# Mutating an antibody Fv against an acyl carrier protein

The target is an acyl carrier protein from Actinomycetes: MRTTSKSAMDGVIDFLRQRSPAVDGTDWSQDLIDMRILDSLAFVEFMFLLEELSGAQIDPQMIDVENFRTLERIDRAFFGGKGT

The starting Fv, numbered sequentially along its heavy (H:) and light (L:) chains: VH: DVQLVESGGGLVQPGGSRKLSCAASGFNFSDSYMHWVRQAPEMGLEWVAYITKKLAKTYYGDTVKGRFTISRDNPKNTLFLQMTSLRSEDTAMYYCARDGFPYDEPGRVLVYWGQGTSVTVSS VL: NIMLTQSPSSLAVSAGERVTMSCKSTQSLLIEFYGINLFAWYQQKPGQSPKLLIYWGSNRYSGVPDRFTGSGSGTDFTLTINSVQPEDLAVYYCHQDQRPITFGGGTKLEIK

Predicted structure:
Amino acid sequence: MRTTSKSAMDGVIDFLRQRSPAVDGTDWSQDLIDMRILDSLAFVEFMFLLEELSGAQIDPQMIDVENFRTLERIDRAFFGGKGT
Amino acid sequence: DVQLVESGGGLVQPGGSRKLSCAASGFNFSDSYMHWVRQAPEMGLEWVAYITKKLAKTYYGDTVKGRFTISRDNPKNTLFLQMTSLRSEDTAMYYCARDGFPYDEPGRVLVYWGQGTSVTVSS
Amino acid sequence: NIMLTQSPSSLAVSAGERVTMSCKSTQSLLIEFYGINLFAWYQQKPGQSPKLLIYWGSNRYSGVPDRFTGSGSGTDFTLTINSVQPEDLAVYYCHQDQRPITFGGGTKLEIK
């Protein structure tokens, strides 16, 4: 089961903006990894958020850093890519 | 202090049903990520089920999927495990456990465990 | 599912001896970019529920004696007890949380 991408990705954007106001919720191509928004603790918190919003457990194949590089990639990997 | 107290175990016939409870105190239960883990007599630990906090999403181990339902009653600080179609291999001590996140404890580990409640499936 | 294989299944040592036990994963548990292993060790003494010893591969949980050391990364993890005490009689379980959660079969430690 997949949540609607609008509210799910709003939750992702809110989480990231709490850590960096430089995150632009309208620019889904920003390189979030290069921006160094998440440390190791925050990344673990982010995994819990993604499980809650997506309704799926994050399997090992999804823990590739490239899946977290941009909002577009997060949407594709965890929410079916509705924002592409 | 964090406390988790399981109840509702006992003897049940094969094919029967039973609902376990876990009473929680000492933390904000509605913010918790909760699990059930079981241990058959003289055996190792087996993860059973997991429930998230806000949307209460549920996840199950393969051996119980379709037969067990994890749920929570946040106003009552209580976690549940509804078991149906019980089999002899479901005989175990059942523990509820809390993830360390978000309480300034390490996440993705089961930091607090109850003392367990025993379920015996026997005719 | 990710399988965890613990070895040995049991061992007996004298108090004061150094003990090493192993847990191997069928798949890497390392989140490489962040340097965390989603891996833990638990201790279960007779008649008790499990207790967390080591989290994220090598971090000692609060209150755990410093004789307990977790090491390793990726697929190979080791728990070492540098000078075993009588109260360390327990079964030790490894655990991974790269979902679905699985546990190893346990290593039973007895004190001669």

All structures and outcomes here are computed rather than measured, so read every effect on binding as a prediction.

## Step 1: H:K57R

What does arginine do in place of this CDR-H2 lysine?

Result: The mutation is predicted to be harmless, but no better, and is not kept. H:Lys57 rests against target Gly55. Arginine keeps the charge and the contact, adding a hydrogen bond to the target's Glu52 backbone to no evident benefit.

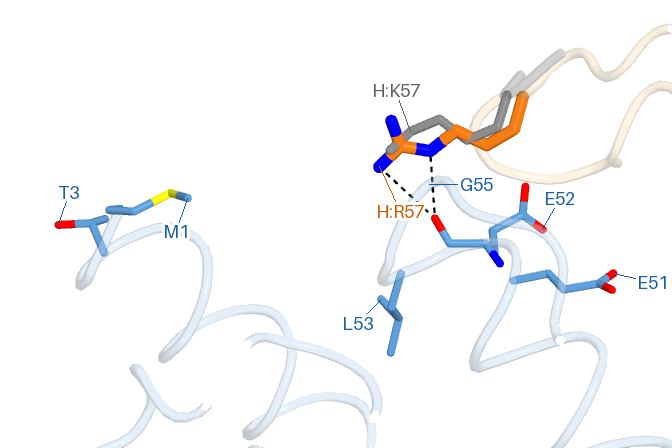
H:K57R near target Glu52 and Gly55, with the old side chain gray, the new one orange and target residues blue. Here and below, any dashes link polar atoms that lie close in one sampled model; a bond that most other predictions lack is treated as absent in the text.

## Step 2: H:R108N

What follows when this CDR-H3 arginine becomes asparagine?

Result: The modelled interface deteriorates sharply, and arginine stays. H:Arg108 lies against target Met47 and Phe48 and forms a salt bridge with Glu51. The mutant cannot be placed reliably, probably because short, neutral asparagine offers neither the reach nor the charge.

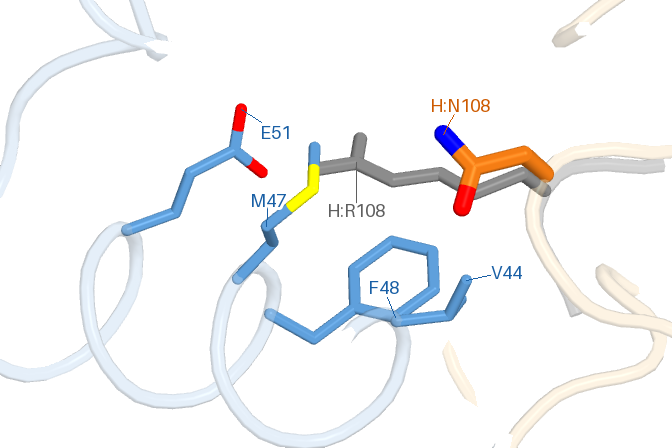
H:R108N with target Met47, Phe48 and Glu51.

## Step 3: H:Y33H + H:D99F + L:Y34Q

How does replacing two tyrosines and an aspartate turn out?

Result: The trio is inferior by the score and is dropped. In the parent sequence, H:Tyr33 and H:Asp99 touch target Phe48, H:Tyr33 hydrogen-bonds to Glu52, and L:Tyr34 covers Leu38, Asp39, Ser40 and Phe43. The mutant's position is uncertain, and no single mutation can be blamed.

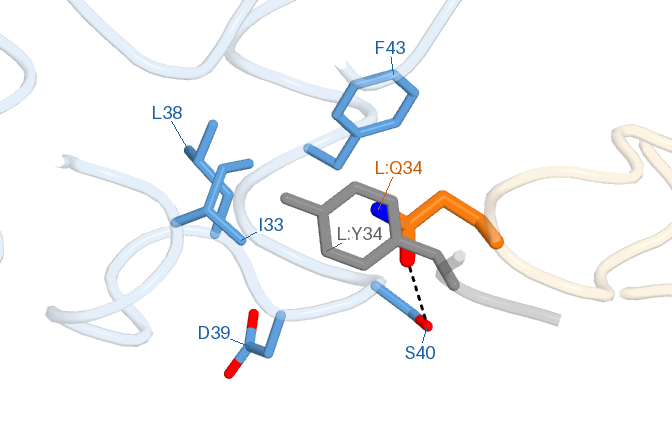
L:Y34Q with target Leu38, Asp39, Ser40 and Phe43.

## Step 4: L:Y34H

How does histidine compare with tyrosine in CDR-L1?

Result: It comes out behind in the prediction, so tyrosine remains. Histidine touches the same four target residues and adds a hydrogen bond to the Leu38 backbone. The contacts do not explain the loss, though the larger ring may cover this patch better.

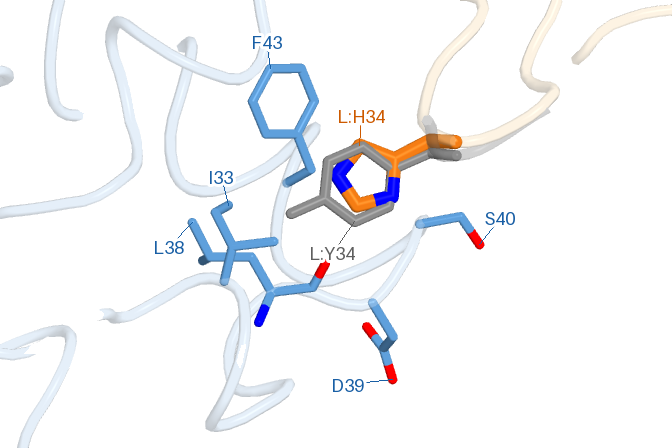
L:Y34H beside target Leu38 and Phe43.

## Step 5: H:F101Y

Does a hydroxyl on this CDR-H3 ring matter?

Result: The score is about level, and the parent sequence stands. Either ring lies against target Glu45 and Phe48, and the hydroxyl finds no new partner.

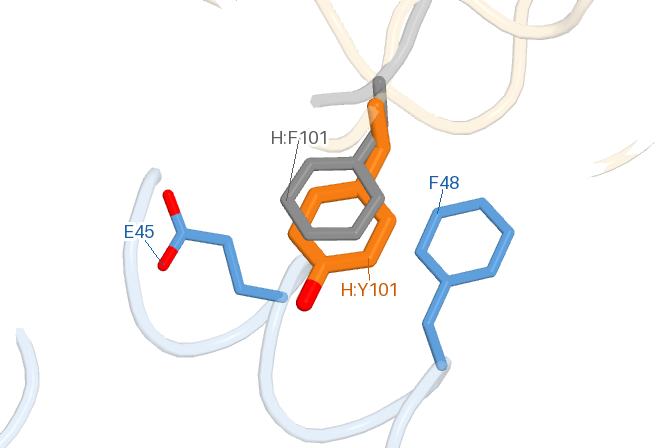
H:F101Y with target Glu45 and Phe48.

## Step 6: H:D99S + L:F33R + L:P100K

What comes of removing an acid and adding two basic residues?

Result: The set is predicted to be very harmful and is discarded. Beforehand, H:Asp99 meets target Phe48, L:Phe33 meets target Ile33 and Val65, and L:Pro100 grazes Gln57. No dependable arrangement emerges afterwards. Arginine may suit that hydrophobic patch poorly, but its effect is not isolated.

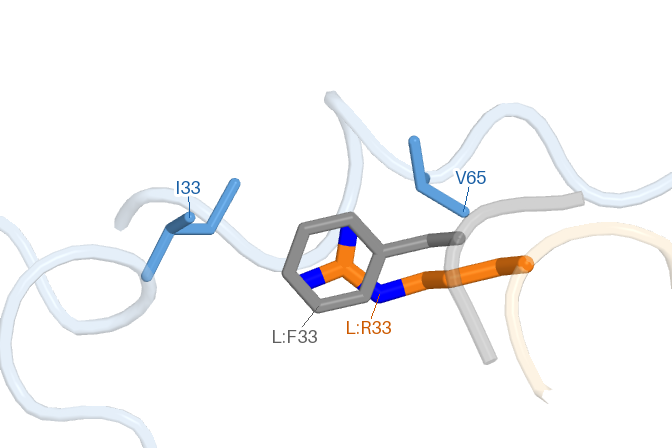
L:F33R with target Ile33 and Val65.

## Step 7: H:K54Y

What happens when this CDR-H2 lysine becomes aromatic?

Result: The modelled interface improves, and H:Tyr54 enters the parent sequence. Lysine offers only a backbone hydrogen bond to target Glu52. Tyrosine keeps it and settles against Leu49 and Glu52, plausibly shielding nonpolar helix surface. Elsewhere, L:Ser28 and L:Leu30 gain backbone hydrogen bonds to target Gln61, while H:Tyr50 and H:Tyr59 lose their bonds to Glu51.

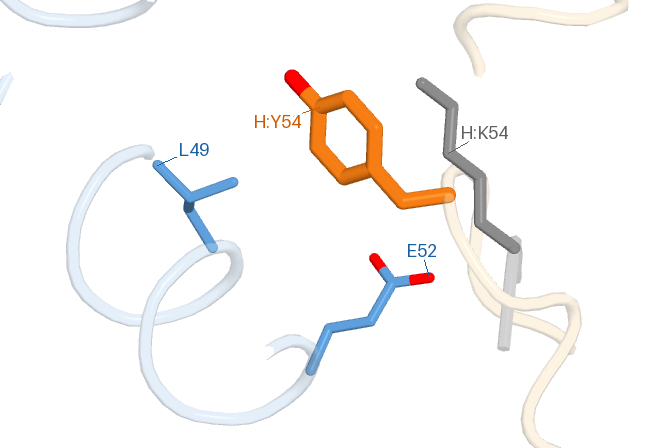
H:K54Y with target Leu49 and Glu52.

## Step 8: H:N28T

Does threonine at this CDR-H1 position make a difference?

Result: The prediction hardly moves, and the mutation is left out. Neither residue has lasting contact with the target. The salt bridge from L:Arg99 to target Glu51 disappears at no apparent cost.

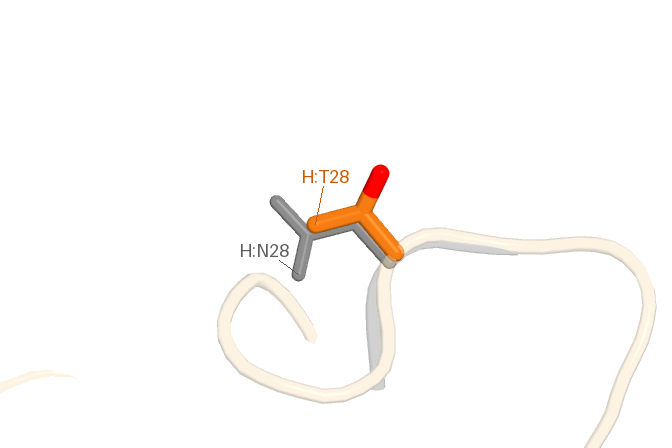
H:N28T, with no target residue near enough to draw.

## Step 9: H:Y54S

How does serine fare in place of the new tyrosine?

Result: Serine is inferior by the score, so H:Tyr54 stays. The backbone bond to target Glu52 survives, but the packing against Leu49 and Glu52 goes, as does the H:Tyr33 hydrogen bond. This supports the ring as the source of the gain in step 7.

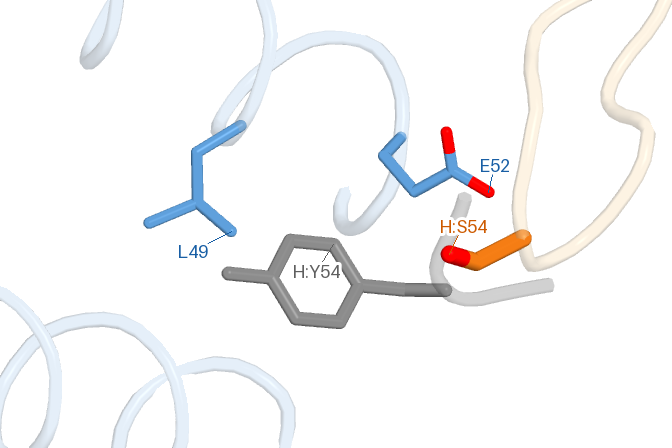
H:Y54S with target Leu49 and Glu52.

## Step 10: H:D99E + H:P102V + L:L29F

What do two CDR-H3 mutations and one in CDR-L1 do together?

Result: They come out ahead in the prediction, and all join the parent sequence. H:Pro102 only brushes target Glu45, whereas valine sits against Leu41, Ala42 and Glu45, a partly hydrophobic stretch of helix. H:Glu99 keeps the Phe48 contact, and L:Phe29 skims Pro60 where leucine skimmed Gln61.

L:Ile31 and L:Leu38 gain contacts with target Ile63 and Val44, respectively, while both backbone bonds to Gln61 vanish. Better nonpolar packing may explain the gain, but no mutation earns the credit alone.

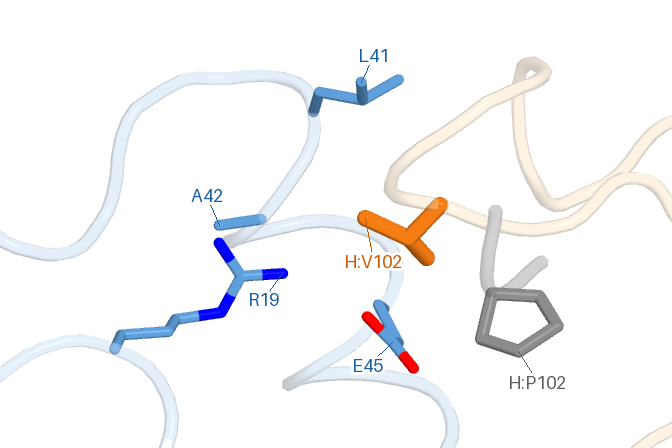
H:P102V with target Leu41, Ala42 and Glu45.

## Step 11: L:F29M

What if flexible methionine replaces the new phenylalanine?

Result: The design falls far behind in the prediction, and phenylalanine is retained. A glancing contact with target Pro60 is lost, along with the hydrogen bond from L:Gln98 to the target's Ile58 backbone. That hardly explains so large a drop; perhaps the ring supports the shape of CDR-L1.

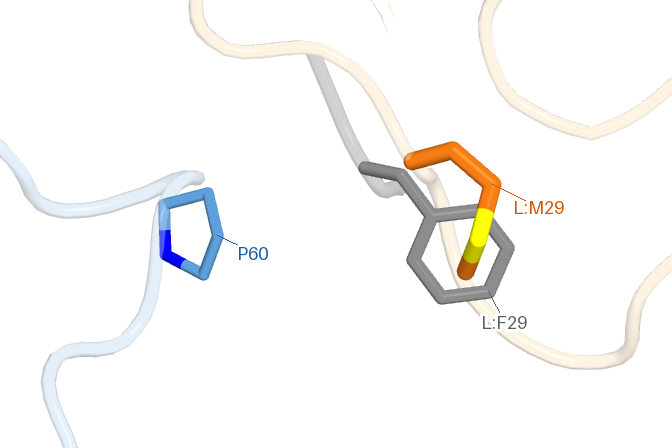
L:F29M near target Pro60.

## Step 12: L:D97H

What does histidine do in place of this CDR-L3 aspartate?

Result: It is predicted to be neutral and is not adopted. Histidine presses on target Phe48, which aspartate scarcely reaches, but L:Leu38 loses contact with Val44, possibly offsetting the gain.

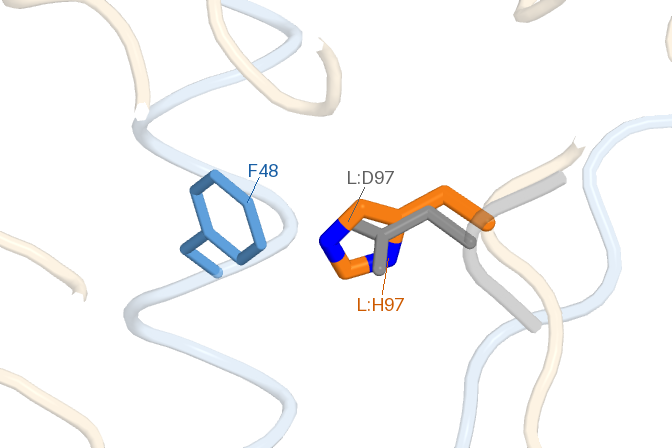
L:D97H with target Phe48.

## Step 13: H:Y103N

How does the design respond to asparagine at this CDR-H3 site?

Result: The swap is predicted to be harmless, though it is not carried forward. H:Tyr103 touches and hydrogen-bonds to target Arg19, while asparagine makes no stable contact, so that interaction appears dispensable.

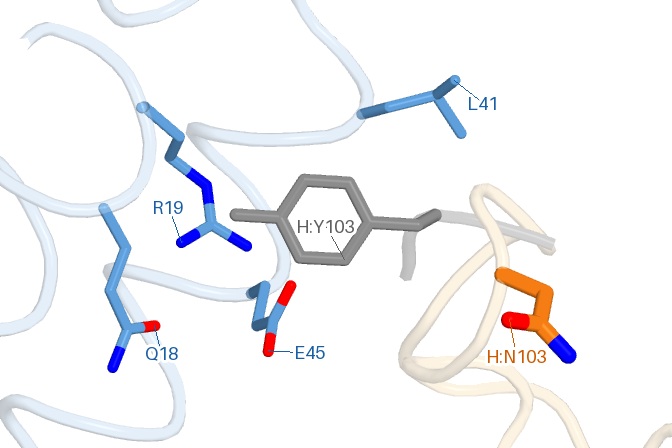
H:Y103N near target Gln18 and Arg19.

## Step 14: L:D97E

Does lengthening this acid change anything?

Result: The two designs score about evenly, and aspartate stays. Both acids only graze target Phe48, whose nonpolar face offers a carboxylate little.

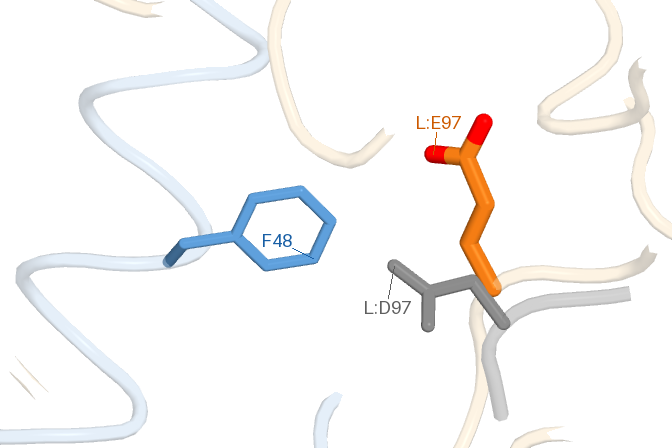
L:D97E with target Phe48.

## Step 15: H:T52R + H:K53R + H:L55I

What is the effect of three mutations within CDR-H2?

Result: The modelled interface deteriorates badly, and none is kept. In the parent sequence, H:Thr52 and the H:Leu55 backbone hydrogen-bond to target Glu52, and H:Lys53 forms a salt bridge with Glu45. All these bonds go, as do those from H:Tyr54 and H:Lys57 to Glu52.

H:Arg52 bonds instead to the target backbone at Glu51 and Ala56, while H:Arg53 and H:Ile55 make only faint contact. Together, the mutations seem to unseat the loop.

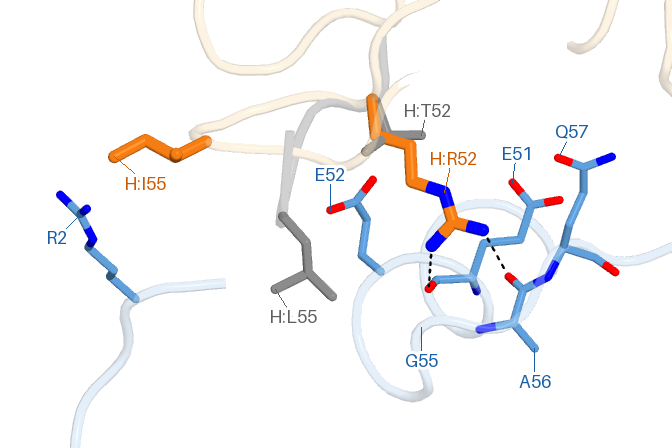
H:T52R + H:L55I near target Arg2, Glu51, Glu52 and Ala56, with the old binder laid onto the new pose.

## Step 16: H:Y54H + H:A56R + L:Q98M

How do these CDR-H2 and CDR-L3 mutations combine?

Result: They are predicted to be harmful and are set aside. H:His54 keeps tyrosine's contacts, and H:Arg56, like alanine, hardly reaches target Glu52. L:Met98 still touches Pro60 but cannot make glutamine's hydrogen bond to the Ile58 backbone, one possible cause of the decline.

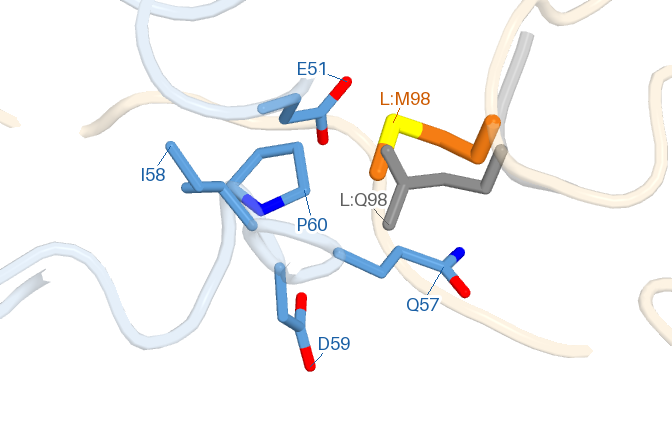
L:Q98M with target Ile58 and Pro60.

## Step 17: H:Y33F + H:Y103D + L:F33I

What happens when three aromatic positions change at once?

Result: The variant is inferior by the score, and the parent sequence stands. H:Phe33 still meets target Phe48 but lacks the hydroxyl that bonds to Glu52. H:Asp103 loses Arg19, while L:Ile33 retains Val65. Since losing Arg19 costs little in step 13, the hydroxyl is a reasonable but unproven suspect.

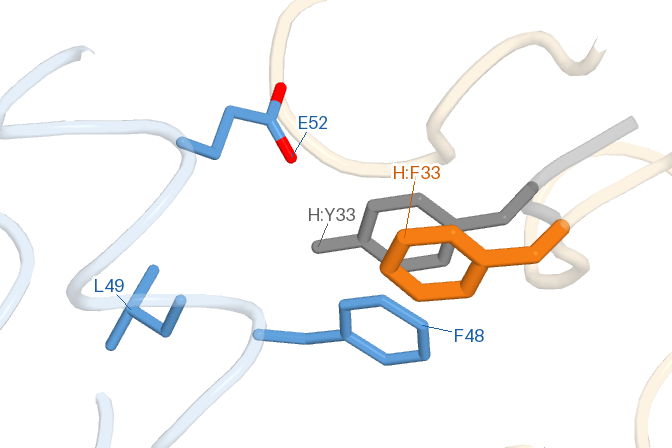
H:Y33F with target Phe48 and Glu52.

## The design with H:K54Y + H:D99E + H:P102V + L:L29F

The best design, reached in step 10, is: VH: DVQLVESGGGLVQPGGSRKLSCAASGFNFSDSYMHWVRQAPEMGLEWVAYITKYLAKTYYGDTVKGRFTISRDNPKNTLFLQMTSLRSEDTAMYYCAREGFVYDEPGRVLVYWGQGTSVTVSS VL: NIMLTQSPSSLAVSAGERVTMSCKSTQSFLIEFYGINLFAWYQQKPGQSPKLLIYWGSNRYSGVPDRFTGSGSGTDFTLTINSVQPEDLAVYYCHQDQRPITFGGGTKLEIK

It comes out far ahead of the start in the prediction, with moderate confidence in its modelled interface.

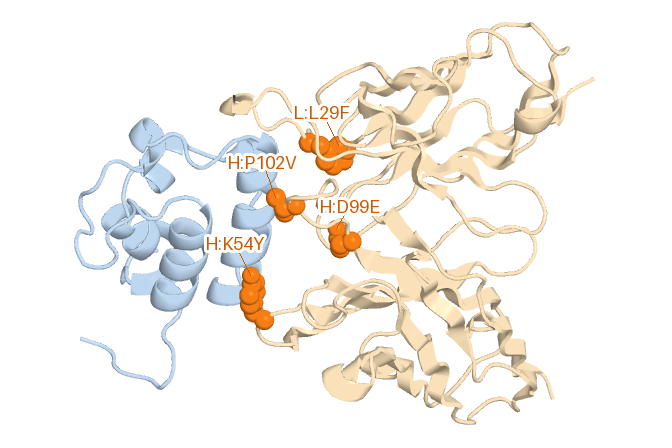
The final complex, with the target pale blue, the binder pale orange and side chains that differ from the start as orange spheres.

## What this target wants from a binder

The predictions favor covering the target helix from Leu41 to Leu53 with nonpolar surface while pairing its glutamates. That means a long, positive H:Arg108 across Phe48 to Glu51, a tyrosine ring at H:54 against Leu49, and hydrogen bonds to Glu52 from H:Tyr33, H:Thr52 and the CDR-H2 backbone. Hydrophobic H:Val102 near Leu41 fits this pattern, though it is tested only in combination.

On the light chain, they favor L:Tyr34 over the target's Leu38 to Phe43 patch, phenylalanine at L:29 despite its slight contact, and probably a hydrogen-bond donor at L:98.

They argue against trading H:Arg108 or H:Tyr54 for a small polar residue, replacing L:Phe29 with methionine, or crowding CDR-H2 with several changes. An extra hydrogen bond alone is no assurance of better predicted binding.